User: The target is the tail terminator, or possibly one domain of it: MAGLPPSVIAAQEFSPIEDLLLAALAYYLPDVKAGTLIMMAQTFPFIHLRRLDSYGVWAGDERFIDDAHMAIYAYAEDPDGDEDAGRLAEAVRASLMRARRARFGVPELGHFVGLTMTASPRRVPDWATATGPVQYADLPAGVWRYETRFDVTVRRPRQQP

The starting nanobody, numbered sequentially like the target, is: EVQLVESGGGTVQPGGSLRLSCEVSGTLSSNYDMGWDRQAPGKQRELVATIINPDWKNYADSVKGRFAISRDKDKNTVYLEMNNLKPEDTAVYYCDVFYIDLKTFTFYESWGQGTQVTVSS

Here is the predicted structure of the unmutated complex.
Amino acid sequence: MAGLPPSVIAAQEFSPIEDLLLAALAYYLPDVKAGTLIMMAQTFPFIHLRRLDSYGVWAGDERFIDDAHMAIYAYAEDPDGDEDAGRLAEAVRASLMRARRARFGVPELGHFVGLTMTASPRRVPDWATATGPVQYADLPAGVWRYETRFDVTVRRPRQQP
Amino acid sequence: EVQLVESGGGTVQPGGSLRLSCEVSGTLSSNYDMGWDRQAPGKQRELVATIINPDWKNYADSVKGRFAISRDKDKNTVYLEMNNLKPEDTAVYYCDVFYIDLKTFTFYESWGQGTQVTVSS
Repeated sequence: MAGLPPSVIAAQEFSPIEDLLLAALAYYLPDVKAGTLIMMAQTFPFIHLRRLDSYGVWAGDERFIDDAHMAIYAYAEDPDGDEDAGRLAEAVRASLMRARRARFGVPELGHFVGLTMTASPRRVPDWATATGPVQYADLPAGVWRYETRFDVTVRRPRQQP
Repeated sequence: EVQLVESGGGTVQPGGSLRLSCEVSGTLSSNYDMGWDRQAPGKQRELVATIINPDWKNYADSVKGRFAISRDKDKNTVYLEMNNLKPEDTAVYYCDVFYIDLKTFTFYESWGQGTQVTVSS
């Protein structure tokens, strides 16, 4: 898995949403790494995409419509990590709104047709002191995280002769 | 601080052709996109075409096959070649630009004043 590009991993999951989001972010924010996995030696700044849920297949023309609720995390490290992560989260929001308006696409994946922010960027506290049965990631000291949430809708390309 | 100057609009007969230009002045990041919208009288503004570096181009369905968008990055200029024009293409055409400053993560978007295209017999 470490040797596979993110687009191949997403194709194995049969969902274009993460791949299209990654492609859009790579265009507007080329200096910032983005992915659906957090690596053990993760470098920062970093954008992490997490799917919260998705809908099933729709009838009619909607069979070419994929949608999901997405959480998008922006990470940055000190000395200015809090400000940088917050600004990066705002830049992610702006990039995706522009990608939707421009109908950003990848021929084999489709293009954005809907993107609605459902939670504004906000700081997510360090979970090192969190309670509960599962902690998703430990972050190094001095790393800051902001979360924003979106409903994302993608029209897949129609099959061509 | 970023300014857009559209040109090339005018009046043509149905079936005619026009070439719109939009030159951007000011400081741009290398990761910008550009495009064209239009607004016909009594209608909402609609996307016409976009170009995202280097080769991604999108068109509204109503103009596919008739309009072509291109970019000269050395001049920070986008072009819209409009062929086989129809009366329903009559509108004010606006160009725009978007980019993110990669040092500050500040985003910028600017629009031109618009150029009139009229297709009439």

Advisor: All the structures and binding effects that follow are computed rather than measured.

User: The binder's Thr104, in CDR3, only grazes the target's Arg87. Could Thr104Arg cost the binder some of its grip?

Advisor: Yes, the predicted grip loosens sharply, and no reliable pose emerges. Repulsion from Arg87 is a possible cause. The starting design remains the parent, the best so far against which each variant is judged.

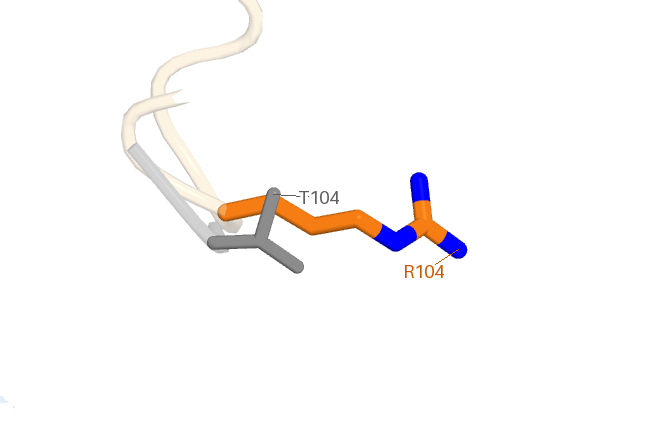
Thr104Arg with the old side chain gray and the new one orange; target residues, blue in close-ups, are too distant to appear here. The close-ups each come from a single predicted structure, whose polar contacts are dashed; only those that persist from model to model count as bonds in the text.

User: The binder's Asp33 hydrogen-bonds to target Tyr28 and forms a salt bridge with Arg98. Its Phe98 rests on Tyr28, Ala94, Ser95 and Arg98, and its Phe105 on Val32, Arg87, Leu88 and Ala91. Would Asp33Gly, Phe98Ile and Phe105Glu together be a gain or a loss?

Advisor: A large predicted loss, with no dependable complex. A charge pair and two aromatic rings disappear at once, so the blame cannot be divided.

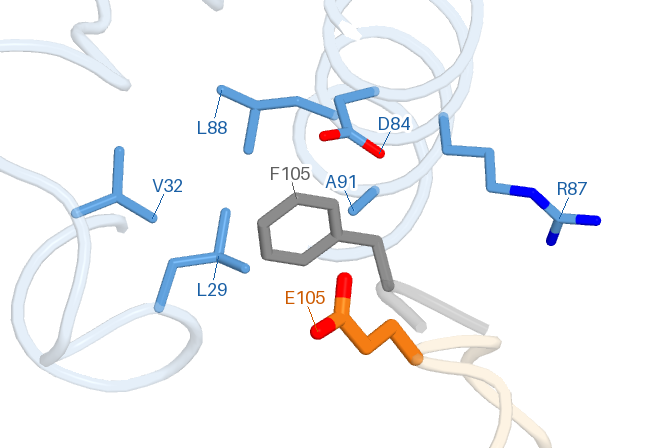
Phe105Glu laid onto the parent's pose, near target Val32, Arg87, Leu88 and Ala91.

User: How would you describe the impact of Asp33Gln alone, at the CDR1 residue that holds target Tyr28 and Arg98?

Advisor: Strongly negative, most likely, as the model cannot place the binder with confidence. Glutamine can still form hydrogen bonds, but it is longer and neutral. That suggests this site needs aspartate's charge, its short reach, or both.

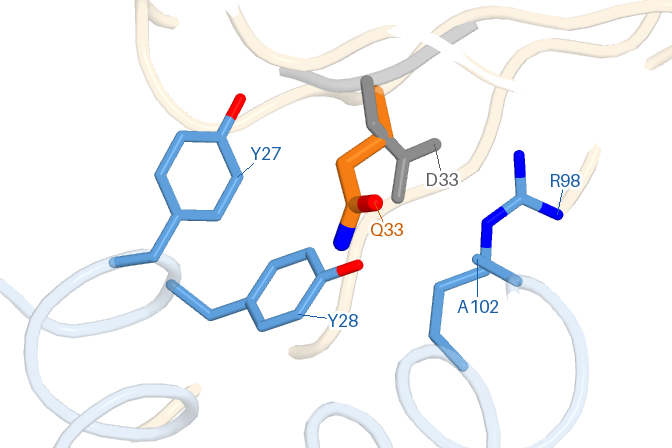
Asp33Gln laid onto the parent's pose, near target Tyr28 and Arg98.

User: Is the binder improved by Phe105Asp, replacing the ring that lies against target Val32, Arg87, Leu88 and Ala91?

Advisor: It appears not; predicted binding worsens greatly and the pose becomes uncertain. Although Arg87 offers a positive charge, much of this patch is nonpolar. A small acid probably leaves it uncovered and is costly to pull out of water.

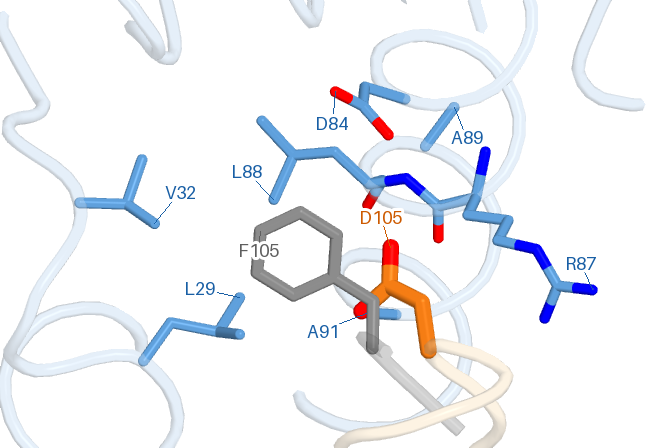
Phe105Asp laid onto the parent's pose, near target Val32, Arg87, Leu88 and Ala91.

User: The binder's Asn31 hydrogen-bonds to the backbone of target Tyr28, and its Leu102 touches target Leu29 and Pro30. Could Asn31Arg with Leu102Tyr weaken its hold?

Advisor: Yes, the modelled hold is far weaker, with no convincing pose. Both replacements are bulkier and might crowd this stretch of the target, but either could be responsible.

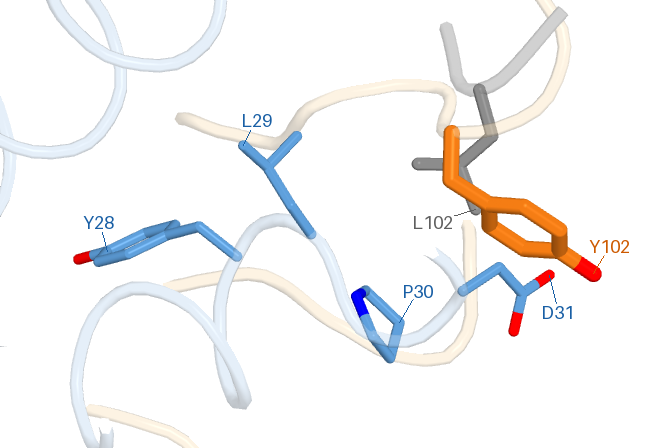
Leu102Tyr beside target Tyr28, Leu29, Pro30 and Asp31.

User: The binder's Tyr32 bonds through its backbone to target Tyr27, Thr50 touches Ala102 and bonds to its backbone, and Thr104 brushes Arg87. Would Tyr32Asp, Thr50Asn and Thr104Val be a gain or a loss?

Advisor: A heavy loss in the prediction, which settles on no trustworthy arrangement. Asparagine may not reproduce threonine's fit against Ala102, though the other two changes could matter as much.

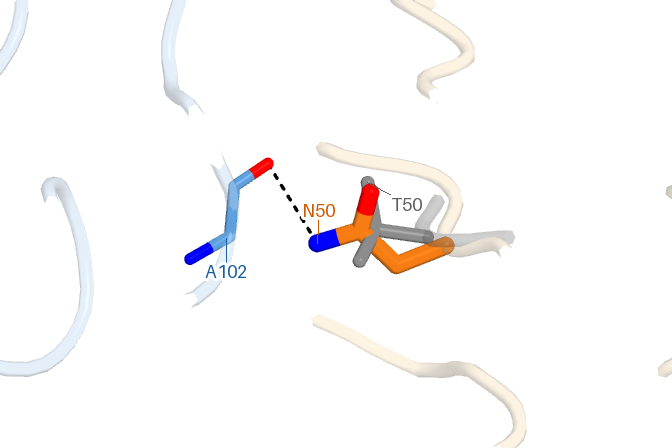
Thr50Asn beside target Ala102.

User: What is the impact of Phe105Trp, again at the binder's contact with target Val32, Arg87, Leu88 and Ala91?

Advisor: Positive, most likely: predicted binding improves. Tryptophan keeps the first three contacts, gives up Ala91 and reaches Pro45 and Asp84. Its broader ring plausibly covers more of this patch between helix and loops, which fits aspartate's poor showing. Elsewhere, binder Trp56 gains a hydrogen bond to the backbone of target Arg103, and binder Leu102 leaves target Leu29. This variant becomes the parent.

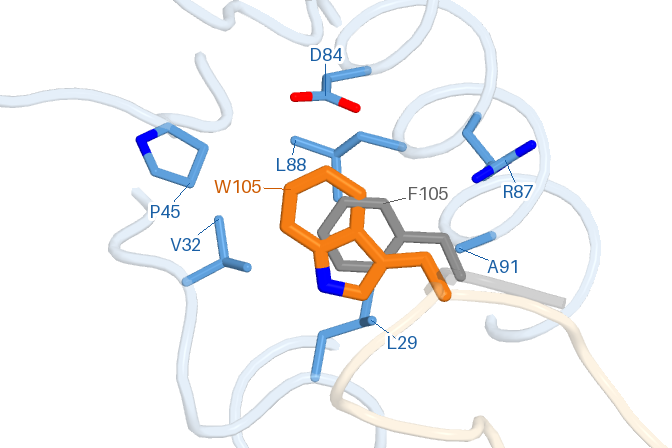
Phe105Trp among target Val32, Pro45, Asp84, Arg87, Leu88 and Ala91.

User: In the binder's CDR2, Ile52 now sits against target Tyr27, Ala102 and Phe104, while Asn53 touches Tyr27 and bonds to it through its own backbone. Is the binder improved by Ile52Phe with Asn53Ser?

Advisor: It appears so, by the prediction. Phe52 meets the same three residues, and a ring may fit better among two aromatic neighbours. Ser53 keeps the backbone bond but loses the packing. Target Arg103 gains hydrogen bonds from binder Asn58 and Tyr59 and a salt bridge with Asp61, while losing its bond to Trp56. Binder Asp96 loses a salt bridge to target Arg101. Neither change can be credited alone, and both carry forward.

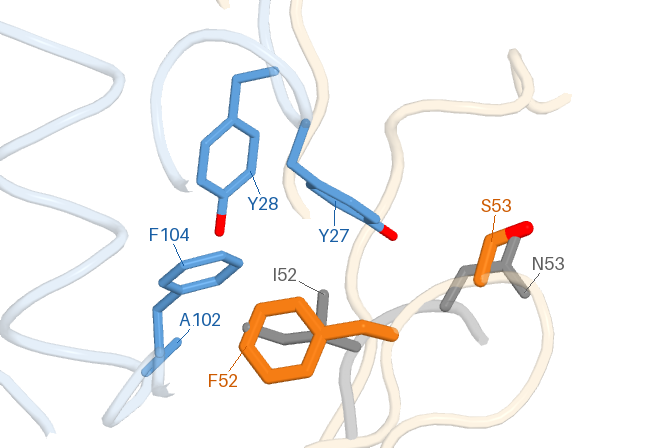
Ile52Phe and Asn53Ser beside target Tyr27, Ala102 and Phe104.

User: The binder's Ser53 has that bond to target Tyr27, Trp56 leans on Pro107, and Phe98 covers Tyr28, Ala94, Ser95 and Arg98. Could Ser53Ile, Trp56Val and Phe98Lys cost it some grip?

Advisor: Yes, the computed grip loosens drastically, leaving no credible pose. Lysine would bring a positive charge next to target Arg98, a plausible problem, but its effect is not separated from the others.

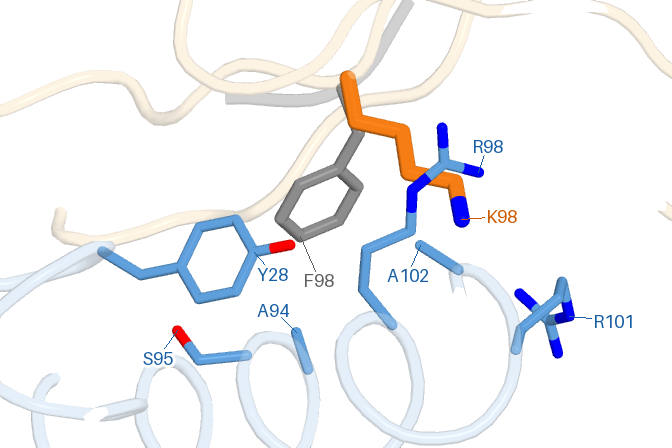
Phe98Lys laid onto the parent's pose, near target Tyr28, Ala94, Ser95 and Arg98.

User: The binder's Asn31 rests on target Tyr28 and hydrogen-bonds to its backbone. Would Asn31Trp be a gain or a loss?

Advisor: A large loss is predicted, and the binder's placement becomes unreliable. Tryptophan probably cannot make the same bond and may be too big. The earlier variant containing Asn31Arg is consistent with a need for something compact and polar.

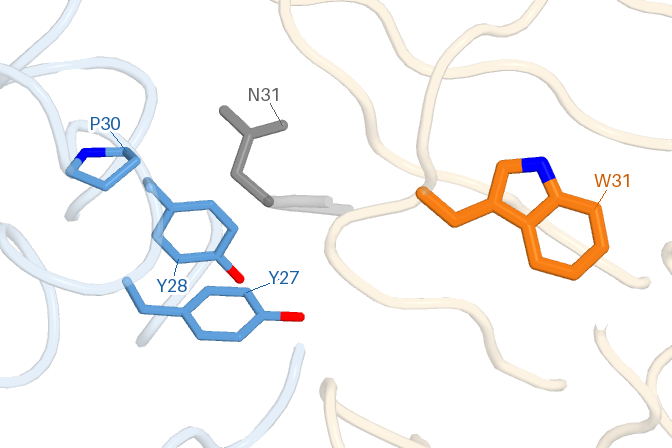
Asn31Trp laid onto the parent's pose, near target Tyr27, Tyr28 and Pro30.

User: How would you describe the impact of Asp33Pro, given that this binder aspartate still engages target Tyr28 and Arg98?

Advisor: Very negative, most likely, with no well-defined complex predicted. Proline's side chain offers neither a hydrogen bond nor a charge, and it may distort CDR1. As with glutamine, losing the acid is a likely cause.

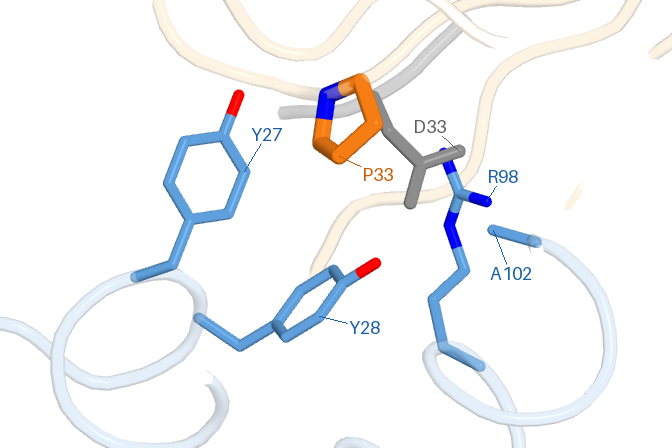
Asp33Pro beside target Tyr27, Tyr28, Arg98 and Ala102.

User: The binder's Ser29 has no consistent target contact, Tyr32 makes its backbone bond to Tyr27, and Asn58 bonds to the backbone of Arg103. Is the binder improved by Ser29Pro, Tyr32His and Asn58Thr?

Advisor: It appears so; predicted binding is stronger. Pro29 still has no lasting contact, and His32 keeps the backbone bond. Thr58 bonds to the backbone of target Ala102 instead and nestles against Arg103, while binder Leu102 regains target Leu29. Threonine may fit more snugly, or proline may steady CDR1, but no variant isolates either. All three changes enter the parent.

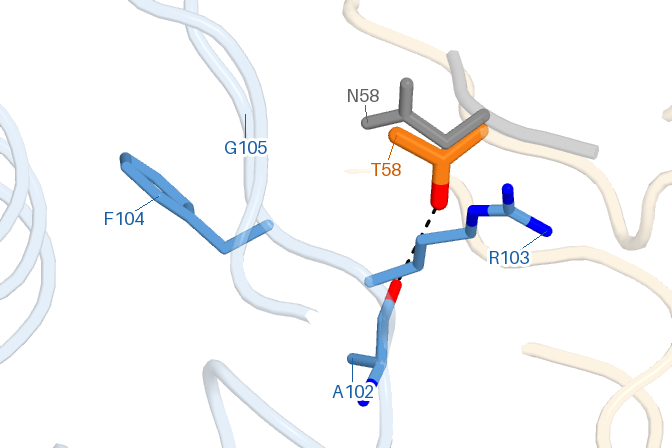
Asn58Thr beside target Ala102, Arg103, Phe104 and Gly105.

User: The binder's Phe98 lies on target Tyr28, Ala94, Ser95 and Arg98, and Trp105 on Val32, Pro45, Asp84, Arg87 and Leu88. Could Phe98Asp with Trp105Val loosen the grip?

Advisor: Yes, severely in the model, which finds no secure pose. Both rings give way to much smaller side chains, so lost packing is the likely reason, though their shares are unknown.

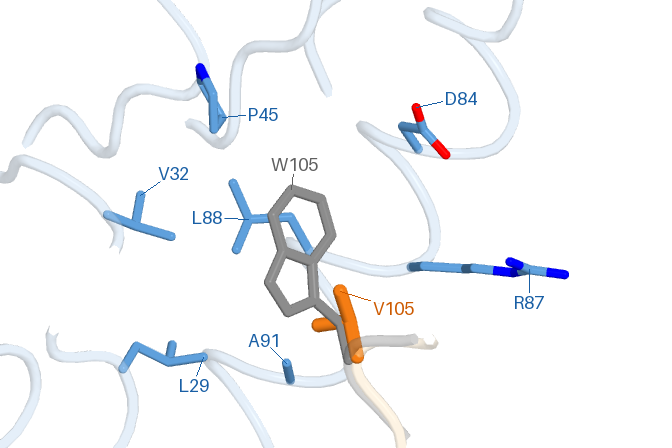
Trp105Val laid onto the parent's pose, near target Val32, Pro45, Asp84, Arg87 and Leu88.

User: The binder's Asp33 engages target Tyr28 and Arg98, Thr58 meets Ala102 and Arg103, and Tyr59 bonds through its backbone to Arg103. Would Asp33Trp, Thr58Phe and Tyr59Asp be a gain or a loss?

Advisor: A major predicted loss, without a reliable pose. Two small hydrogen-bonding residues become large rings that may not fit. Replacing Asp33 could be enough, judging by the single changes there, so little can be concluded about the other two.

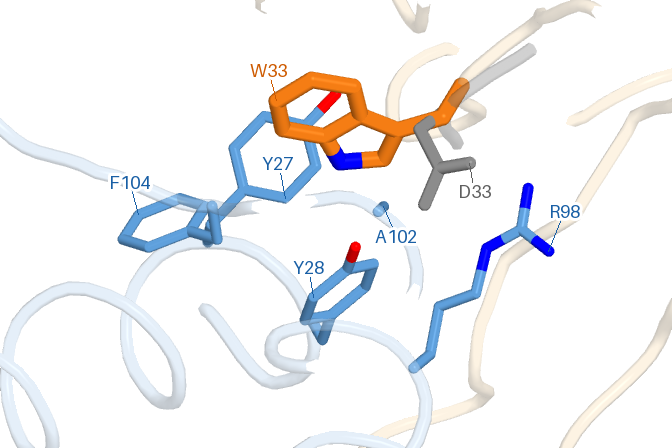
Asp33Trp laid onto the parent's pose, near target Tyr27, Tyr28 and Arg98.

User: The binder's Leu102 touches target Leu29 and Pro30. What impact does Leu102Val have?

Advisor: Negligible, most likely, as predicted binding is about the same. The shorter valine keeps Pro30 and loses Leu29, while binder Ile100 picks up target Tyr28. The Leu29 contact therefore seems dispensable at this position. The parent keeps its leucine.

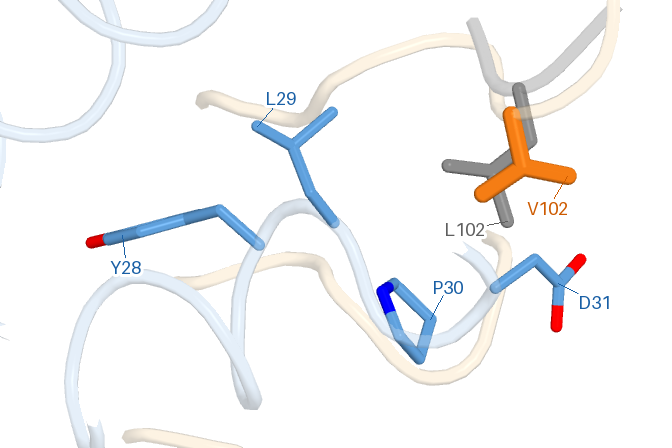
Leu102Val beside target Tyr28, Leu29, Pro30 and Asp31.

User: Is the binder improved by Phe98Leu alone, where the ring spans target Tyr28, Ala94, Ser95 and Arg98?

Advisor: It appears not; predicted binding is much worse. Leucine still reaches Tyr28 and Arg98 but loses Ala94 and Ser95, and a new contact between binder Trp105 and target Ala91 does not compensate. Being nonpolar is apparently insufficient: a broad, flat ring seems needed to span the two helices. That also fits the variants containing isoleucine, lysine or aspartate here.

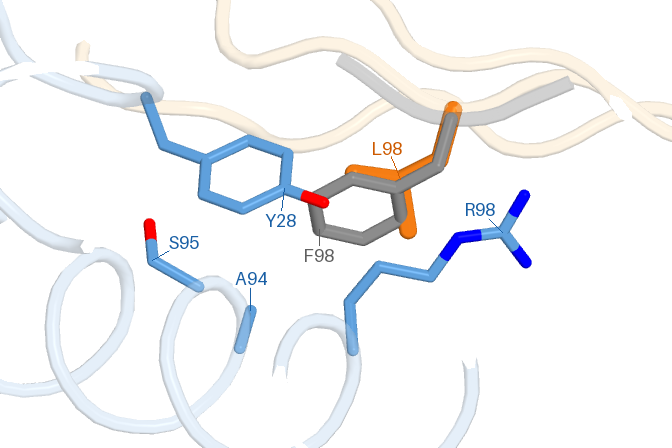
Phe98Leu beside target Tyr28, Ala94, Ser95 and Arg98.

User: The binder's Asp33 pairs with target Arg98 and bonds to Tyr28, and its Asp96 now forms salt bridges with both Arg98 and Arg101. Could Asp33Tyr with Asp96Trp cost it some grip?

Advisor: Yes, the predicted grip weakens greatly and no dependable pose remains. Bulky neutral rings replace two acids facing the arginines, probably removing attraction and adding crowding. The effect of Asp96Trp alone is unknown.

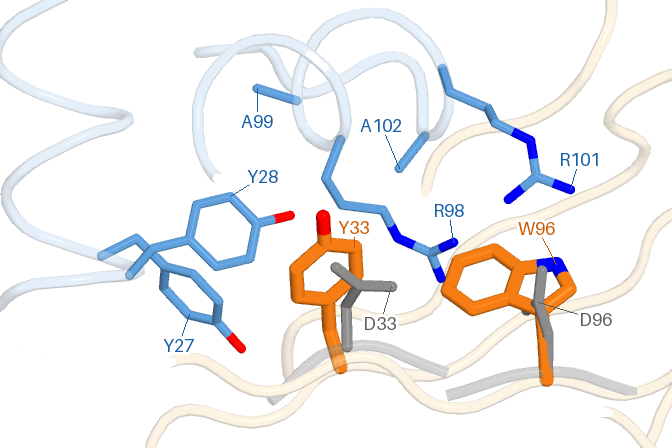
Asp33Tyr and Asp96Trp laid onto the parent's pose, near target Tyr28, Arg98 and Arg101.

User: Which design comes out best overall?

Advisor: The one combining Ser29Pro, Tyr32His, Ile52Phe, Asn53Ser, Asn58Thr and Phe105Trp. It is predicted to bind far better than the start, with a confidently modelled interface: EVQLVESGGGTVQPGGSLRLSCEVSGTLPSNHDMGWDRQAPGKQRELVATIFSPDWKTYADSVKGRFAISRDKDKNTVYLEMNNLKPEDTAVYYCDVFYIDLKTWTFYESWGQGTQVTVSS

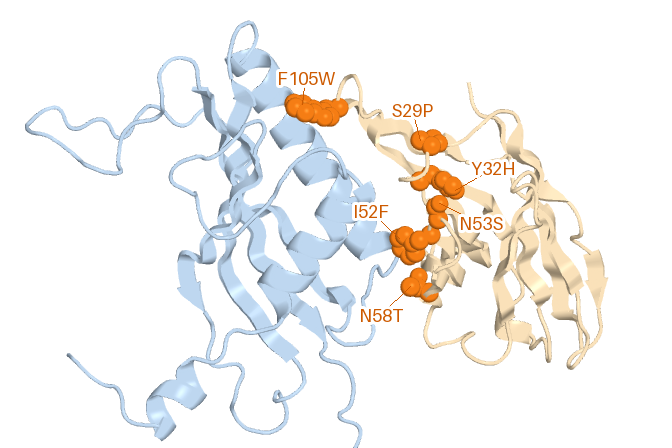
The final complex, with the target pale blue, the binder pale orange and side chains that differ from the start as orange spheres.

User: What does this target want from a binder?

Advisor: The predictions favor acids facing its arginines. Binder Asp33 pairs with target Arg98 and bonds to Tyr28, and every variant replacing it fares far worse. Binder Asp37, Asp96 and Glu109 add salt bridges around target Arg98 and Arg101, and Asp61 pairs with Arg103, though none of these is tested alone.

They also favor broad aromatic rings in CDR3: phenylalanine at binder position 98, across target Tyr28, Ala94, Ser95 and Arg98, and tryptophan at 105, over Val32, Pro45, Asp84, Arg87 and Leu88. Binder Phe52, against target Tyr27 and Phe104, has support only as part of a pair of changes.

Compact polar residues appear to suit the target's exposed backbone, with binder Asn31 at Tyr28, and Thr50 and Thr58 at Ala102. Binder position 102 accepts leucine or valine.

The predictions argue against losing the binder's Asp33, shrinking or charging its rings at 98 and 105, and placing a bulky residue at 31 or an arginine at 104.